# Designing a minibinder for leucine-rich repeat-containing protein 51

A loop tyrosine, within reach of both contacting helices of the binder, is the landmark of this site on leucine-rich repeat-containing protein 51 from stony corals (Scleractinia). Below is a ranked series of variants of a 63-residue minibinder against it. All structures and effects on binding come from calculation, not experiment.

Target sequence: MNSKNKPKVSSAIDTVNEMYSPLDFSYKCLAGVQDALDEEPRPGPHKVERTEGSGQFKANSIRFCYNAISDLENLSSTLEHILENPLELAWLDLSFNDISNIDKVLLQYPKLKILYLHSNNIEKLSEVDKLAELPELISLTLHGNHIENLPGYKEHIISTLPRLKTLDFISITNQNRAEARLSRERVRKK

Starting binder: MKLEELTDTQIIFLAEAAFFKNDLEMLDRIMKEAKFKTPRAEKIAKYYYNIGKKHAEEEKKNQ

The predicted pose of the binder on its target:
């Protein structure tokens, strides 16, 4: 059977797995992204091919979820080692780690479309501002960080990322954007 | 399948897969029947349960 016989109803994350076939370093006790260099990826439903010679993976997506990663130090060097074409990175899953800062290193990946940061230690709304220069970012998760409990969480993110289509696995509607504009105007008048 | 016999890792990936499939019944079963060995595993499974319910509620509003 080919992939044309997909389930009738699927979640957003289900669709992403089918489209991107990620390189999976989930649940490997990683303390830093570079620790993946000493690991083999988990097998997935789709085989990720390697470049002949270099052994780099032909993947545009990586899952680092369910680890203990605290920062993105060495992300660039790690991806250069692992991936055939790191500039094509489209999906990065950093969920369920210990990350407190959204690092500007992510701007080195201009084709990044999907970024999962849910269940980390991010505490400041200003961290989101660093993502505004990503030209293709359409899906972001930040639920389960301290930031979620700050006043204006959703409104700030929607205003800062006008091209974002999905926040925390929920579609952003025109009504959501209208409410964010009104909230922002109230704050700005003072 | 006997959910109480699964390891924390098996429970987490089952919850993830259930969320991916929009299988709210399985997410509910996990929260009721699984035996979590660590608070971390319970927190992860609970996350998928809560967001799965929110996603289903949003789909009803947008039908």

That tyrosine is the target's Tyr66. The binder meets it with Ile12, Phe13 and Glu16 from helix 1, and Arg40, Ile44 and Tyr48 from helix 3.

## The target's Phe96 and Tyr27 patches

The first mutant has phenylalanine in place of Tyr47, a helix 3 residue lying against the target's Phe96, His118 and His143. The replacement is predicted to weaken binding, so the starting design stays. No reliable pose emerges, which leaves the effect of losing the hydroxyl unexplained.

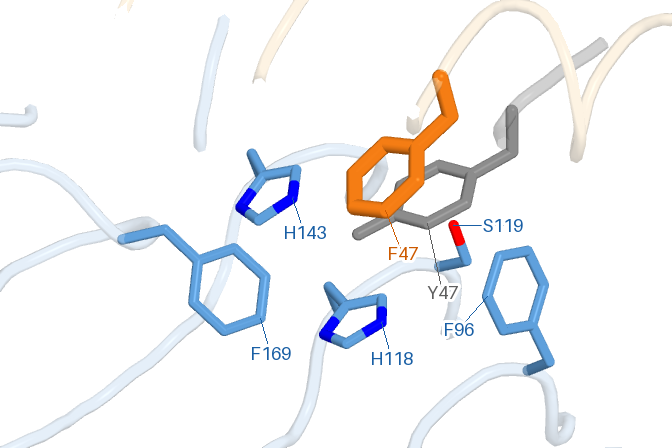
Phenylalanine (orange) in place of Tyr47 (gray), with the target's Phe96, His118 and His143 among the residues in blue. Dashes in these pictures mark polar contacts in a single prediction; the discussion ignores those that don't recur across predictions.

On helix 1, glutamate goes in place of Thr9, which only grazes the target's Tyr27. The modelled interaction gets stronger, making this the best design so far. Glu9 rests against Tyr27 and forms a salt bridge with the target's Arg42, so reach and charge probably both help. Farther away, the binder's His55 gains a hydrogen bond to the backbone of the target's Phe169.

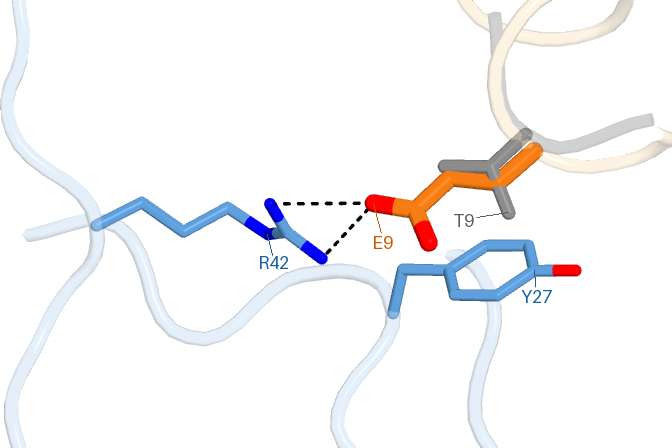
Glutamate in place of Thr9, beside the target's Tyr27 and Arg42.

## Along helix 3 and across the site

Next comes aspartate in place of Glu58, which leans on the target's Ile170. Predicted binding weakens, and Glu58 is kept. The shorter side chain apparently cannot hold that contact, although the pose also shifts and His55 loses its hydrogen bond.

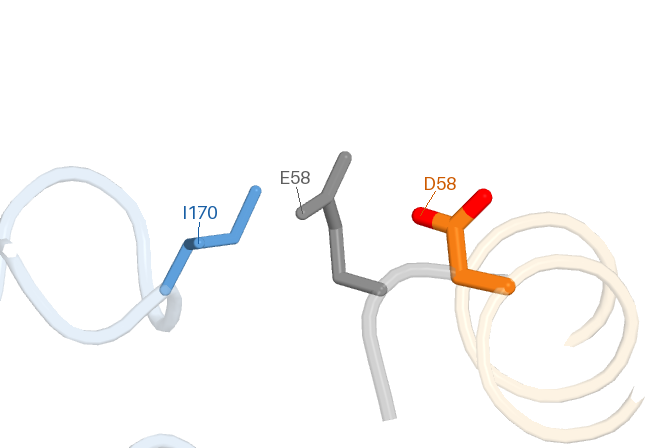
Aspartate in place of Glu58, near the target's Ile170.

A double mutant puts asparagine in place of Glu9, the partner of the target's Tyr27 and Arg42, and isoleucine in place of Tyr47, which covers the target's Phe96, His118 and His143. The modelled interaction gets much weaker, and neither replacement is retained. Losing a charge and an aromatic ring could both hurt, but there is no dependable pose and the effects cannot be separated.

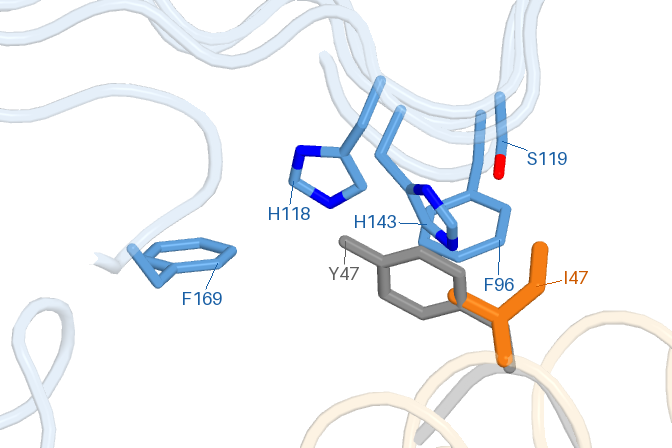
Isoleucine in place of Tyr47, laid onto the earlier design's pose beside the target's Phe96, His118 and His143.

Another mutant has arginine in place of His55, which sits against the target's Phe169 and hydrogen bonds to its backbone. This is predicted to strengthen binding and is carried forward. Arg55 only brushes the target's Phe169 and Ile170. Elsewhere, the binder's Phe13 picks up the target's Ser26, while Tyr48 stops packing against Tyr66. These contacts do not clearly explain the gain.

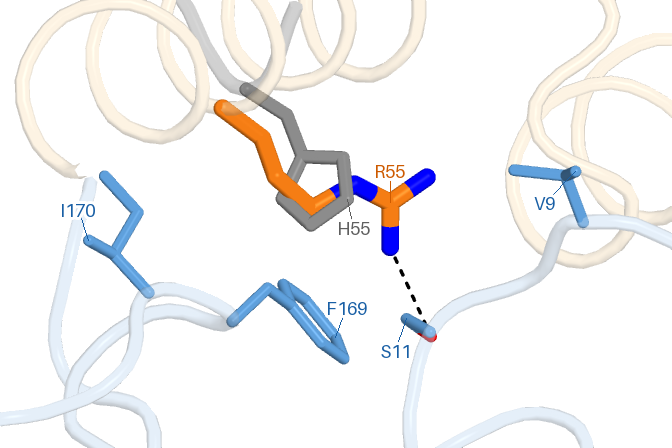
Arginine in place of His55, with the target's Phe169 and Ile170.

Leucine is then tried in place of Arg40, which now hydrogen bonds to the target's backbone at Asn67 and Phe96. The modelled interaction weakens, so arginine stays. Leu40 finds no lasting contact, and the binder's Tyr48 comes away from Phe96. The likely problem is that a hydrocarbon side chain cannot donate hydrogen bonds.

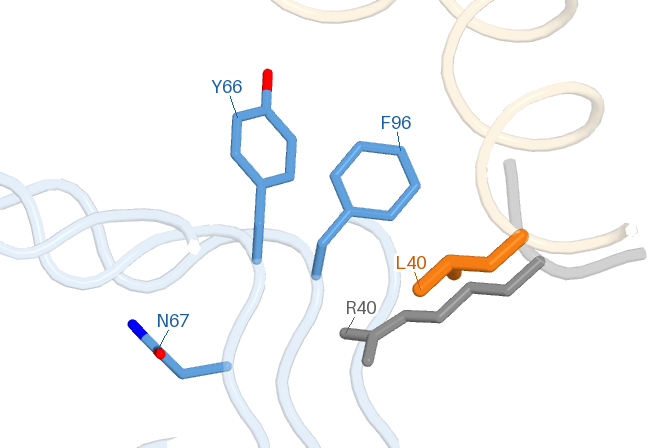
Leucine in place of Arg40, near the target's Tyr66, Asn67 and Phe96.

## Helix 1 against the target's Tyr27

Arginine goes in place of Phe13, whose ring nestles among the target's Ser26, Tyr27, Arg42 and Tyr66. The replacement is predicted to weaken binding and is dropped. Arg13 hydrogen bonds to Ser26, but it brings positive charge close to the target's Arg42 and Arg63. Repulsion and lost ring packing probably outweigh the new bond.

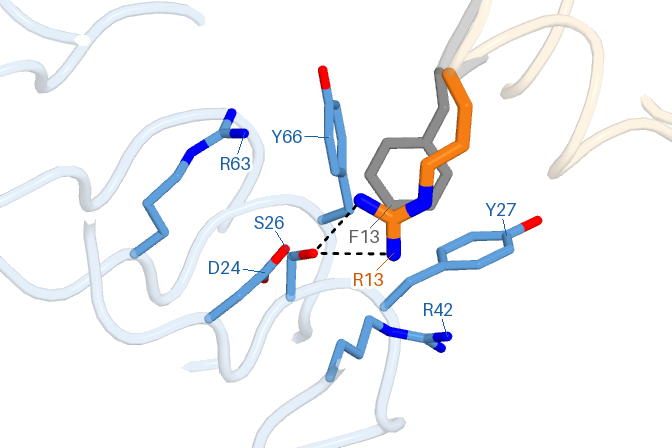
Arginine in place of Phe13, among the target's Ser26, Tyr27, Arg42, Arg63 and Tyr66.

Nearby, tryptophan goes in place of Asp8, which makes only glancing contact with the target's Tyr27. Binding is predicted to weaken sharply, and Asp8 remains. Trp8 does settle against Tyr27, but the pose moves and the binder's Phe13 loses the target's Ser26, Arg42 and Tyr66. The bulky ring seems to gain its contact at the expense of more useful ones.

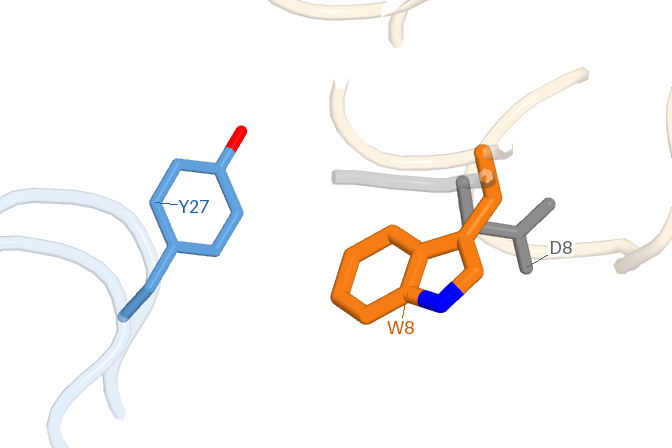
Tryptophan in place of Asp8, beside the target's Tyr27.

## From the target's Phe169 to its Arg42

The next mutant pairs phenylalanine in place of Tyr47 with methionine in place of Ile51. Tyr47 lies on the target's Phe96, His118 and His143, while Ile51 just skims its Asp168, Phe169 and Ile170. Together they strengthen the modelled interaction, and both enter the best design so far.

Phe47 keeps the tyrosine's partners and adds Phe169, and Met51 fits against His143, Phe169 and Ile170, suggesting a more continuous nonpolar surface. Phe47 alone fares worse in the starting design, so its value may depend on its surroundings. Met51 is never added alone, so the credit belongs to the pair.

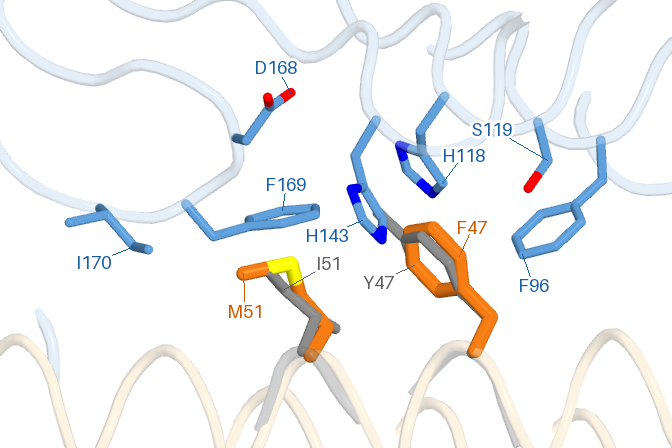
Phenylalanine in place of Tyr47 and methionine in place of Ile51, with the target's Phe96, His118, His143, Phe169 and Ile170.

Back on helix 1, aspartate goes in place of Glu9, which touches the target's Tyr27 and pairs with its Arg42. The computed interaction gets weaker, so Glu9 is retained. Asp9 still meets Tyr27, and the binder's Glu16 gains packing against Tyr66, but the salt bridge is gone. The same charge on a shorter side chain seems unable to reach Arg42.

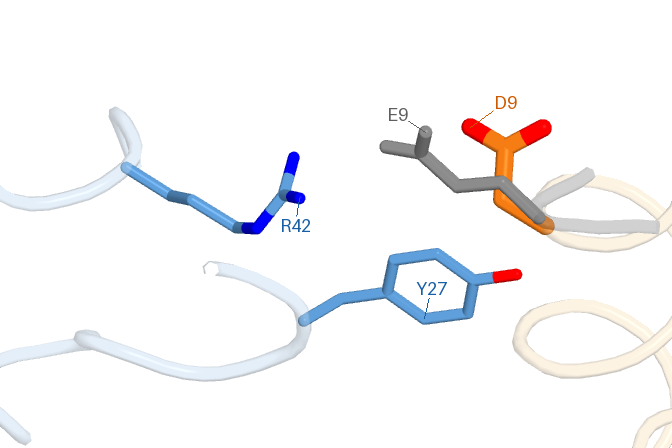
Aspartate in place of Glu9, near the target's Tyr27 and Arg42.

On helix 3, phenylalanine in place of Ile44 is combined with serine in place of Phe47. Ile44 contacts the target's Tyr66 and Phe96, and Phe47 spans its Phe96, His118, His143 and Phe169. This combination is predicted to weaken binding greatly and is set aside.

Phe44 keeps the same partners, whereas Ser47 retains only Phe96 and adds a hydrogen bond to the target's Ser119. The binder's Arg40 loses its bond to Phe96, Met51 and Lys54 leave Ile170, and Lys54 forms a salt bridge with the target's Glu148. Removing the ring at position 47 is a plausible cause, but extra bulk at 44 may contribute.

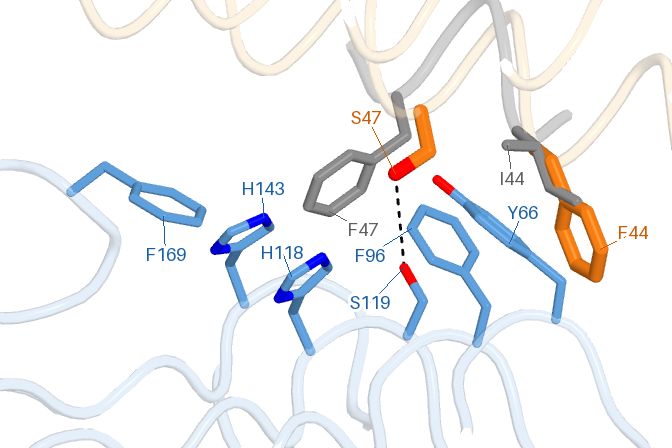
Phenylalanine in place of Ile44 and serine in place of Phe47, with the target's Tyr66, Phe96, His118, Ser119, His143 and Phe169.

## The nonpolar faces of helices 1 and 3

Methionine goes in place of Phe20, which rests on the target's Ile13 and Phe169. Predicted binding is essentially unchanged, and Phe20 stays. Met20 keeps Phe169 and trades Ile13 for the target's Asp14, suggesting some tolerance of shape here.

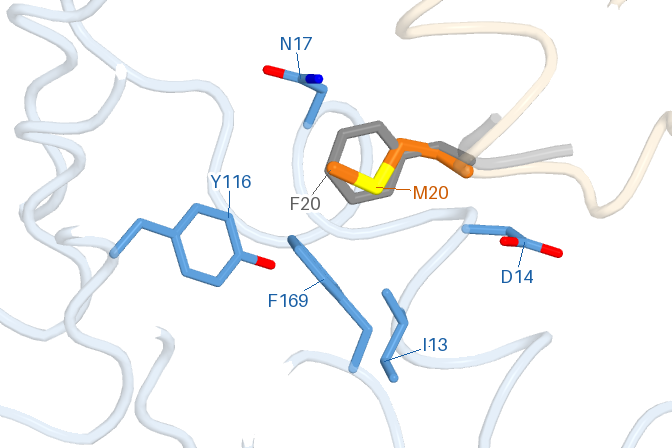
Methionine in place of Phe20, near the target's Ile13, Asp14 and Phe169.

Methionine is also tried in place of Ile12, which lies against the target's Tyr27 and Tyr66. The modelled interaction gets weaker, leaving isoleucine in place. Met12 touches the same rings and the binder's Glu16 gains packing against Tyr66, so the contacts offer no clear reason.

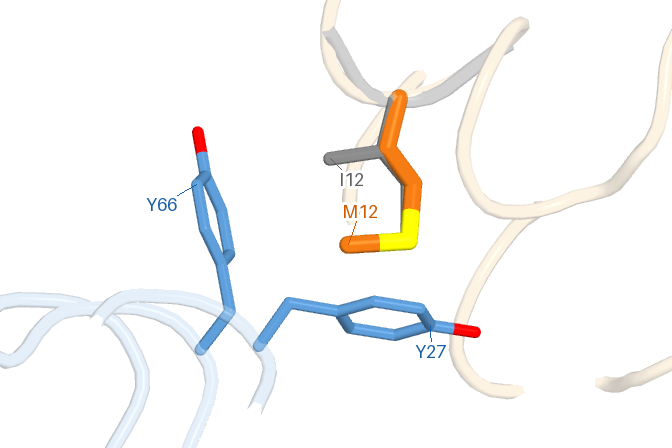
Methionine in place of Ile12, with the target's Tyr27 and Tyr66.

With methionine in place of Ile44, the neighbor of the target's Tyr66 and Phe96, binding is predicted to weaken, and the replacement is dropped. Its partners are again unchanged. Compact, branched isoleucine may fit these rings better than a flexible chain does.

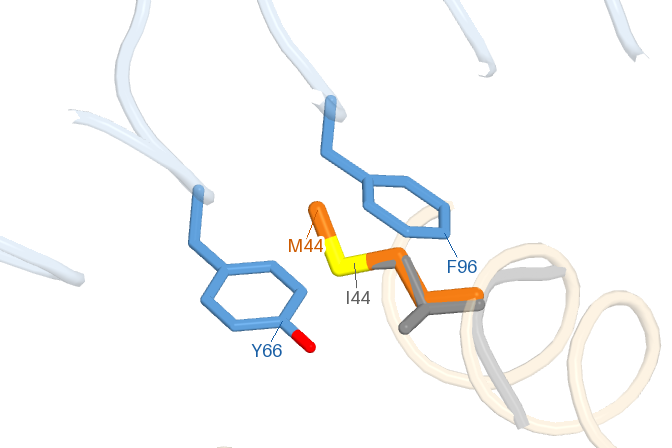
Methionine in place of Ile44, with the target's Tyr66 and Phe96.

Leucine goes in place of Met51, which reaches the target's His143, Phe169 and Ile170. The result is a weaker modelled interaction, so Met51 remains. Leu51 holds His143 and Phe169 but misses Ile170, and the binder's Lys54 swaps Ile170 for a salt bridge with the target's Glu148. Methionine's length probably helps it span this patch.

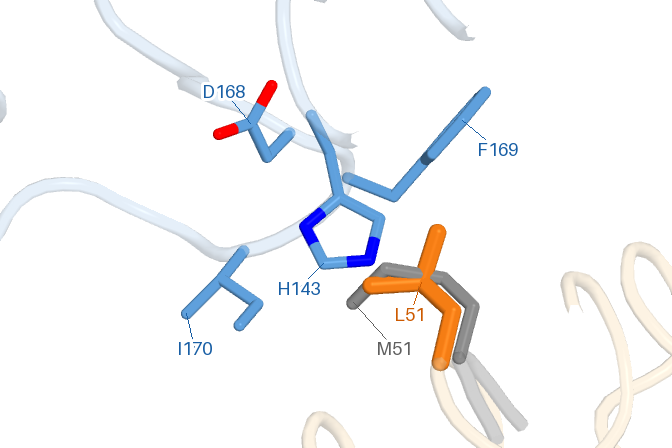
Leucine in place of Met51, beside the target's His143, Phe169 and Ile170.

Another double mutant has glutamine in place of Phe13 and methionine in place of Lys21. Phe13 contacts the target's Ser26, Tyr27, Arg42 and Tyr66, while Lys21 hardly reaches its Val9 and Asp14. The modelled interaction gets far weaker, and neither replacement is kept. Neither new side chain holds a stable contact. Loss of the Phe13 ring is the likelier cause, though this mutant does not isolate it.

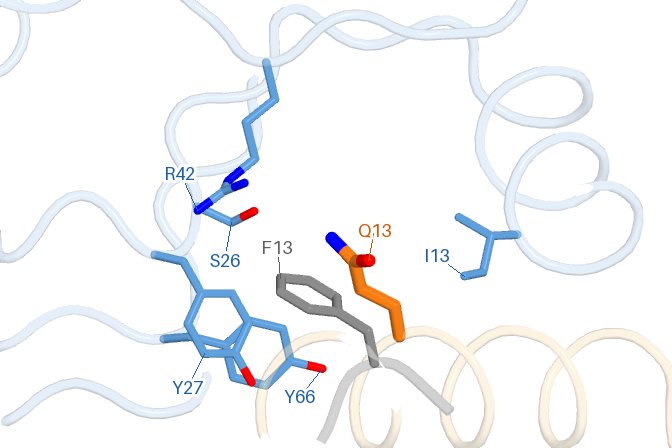
Glutamine in place of Phe13, near the target's Ser26, Tyr27, Arg42 and Tyr66.

## The whole interface

The best design overall has glutamate in place of Thr9, phenylalanine in place of Tyr47, methionine in place of Ile51 and arginine in place of His55. It is predicted to bind much more strongly than the start, with a confidently modelled interface.

Final binder: MKLEELTDEQIIFLAEAAFFKNDLEMLDRIMKEAKFKTPRAEKIAKFYYNMGKKRAEEEKKNQ

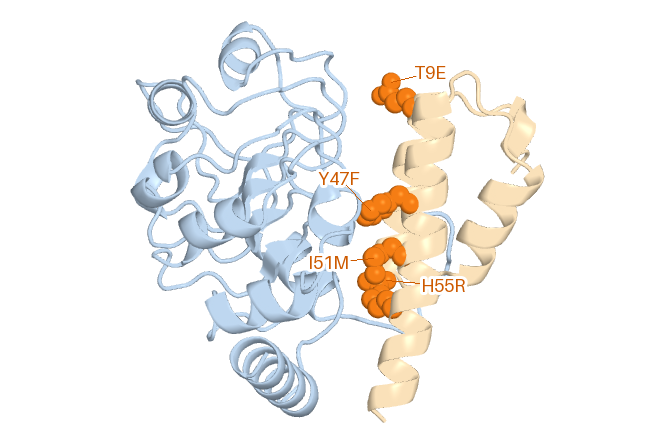
The final complex, with the target in pale blue, the binder in pale orange and side chains that differ from the start as orange spheres.

On helix 1, the predictions favor isoleucine at 12 and phenylalanine at 13 against the target's Tyr27 and Tyr66, plus an acid at 9 long enough to reach its Arg42. Position 20 accepts phenylalanine or methionine. On helix 3, they favor a hydrogen-bonding arginine at 40, isoleucine at 44, and phenylalanine at 47 together with methionine at 51. Arg55 and Glu58 extend the contact around the target's Ile170.

Several binder residues contribute contacts without being tested. Glu16 pairs with the target's Arg63 and, like Tyr48, hydrogen bonds to its Tyr66, while Phe19 meets its Phe169 and Lys54 its Ile170.

The predictions argue against shorter acids at 9 or 58, positive charge at 13, a bulky ring at 8, methionine at 12 or 44, and giving up the aromatic rings at 13 or 47.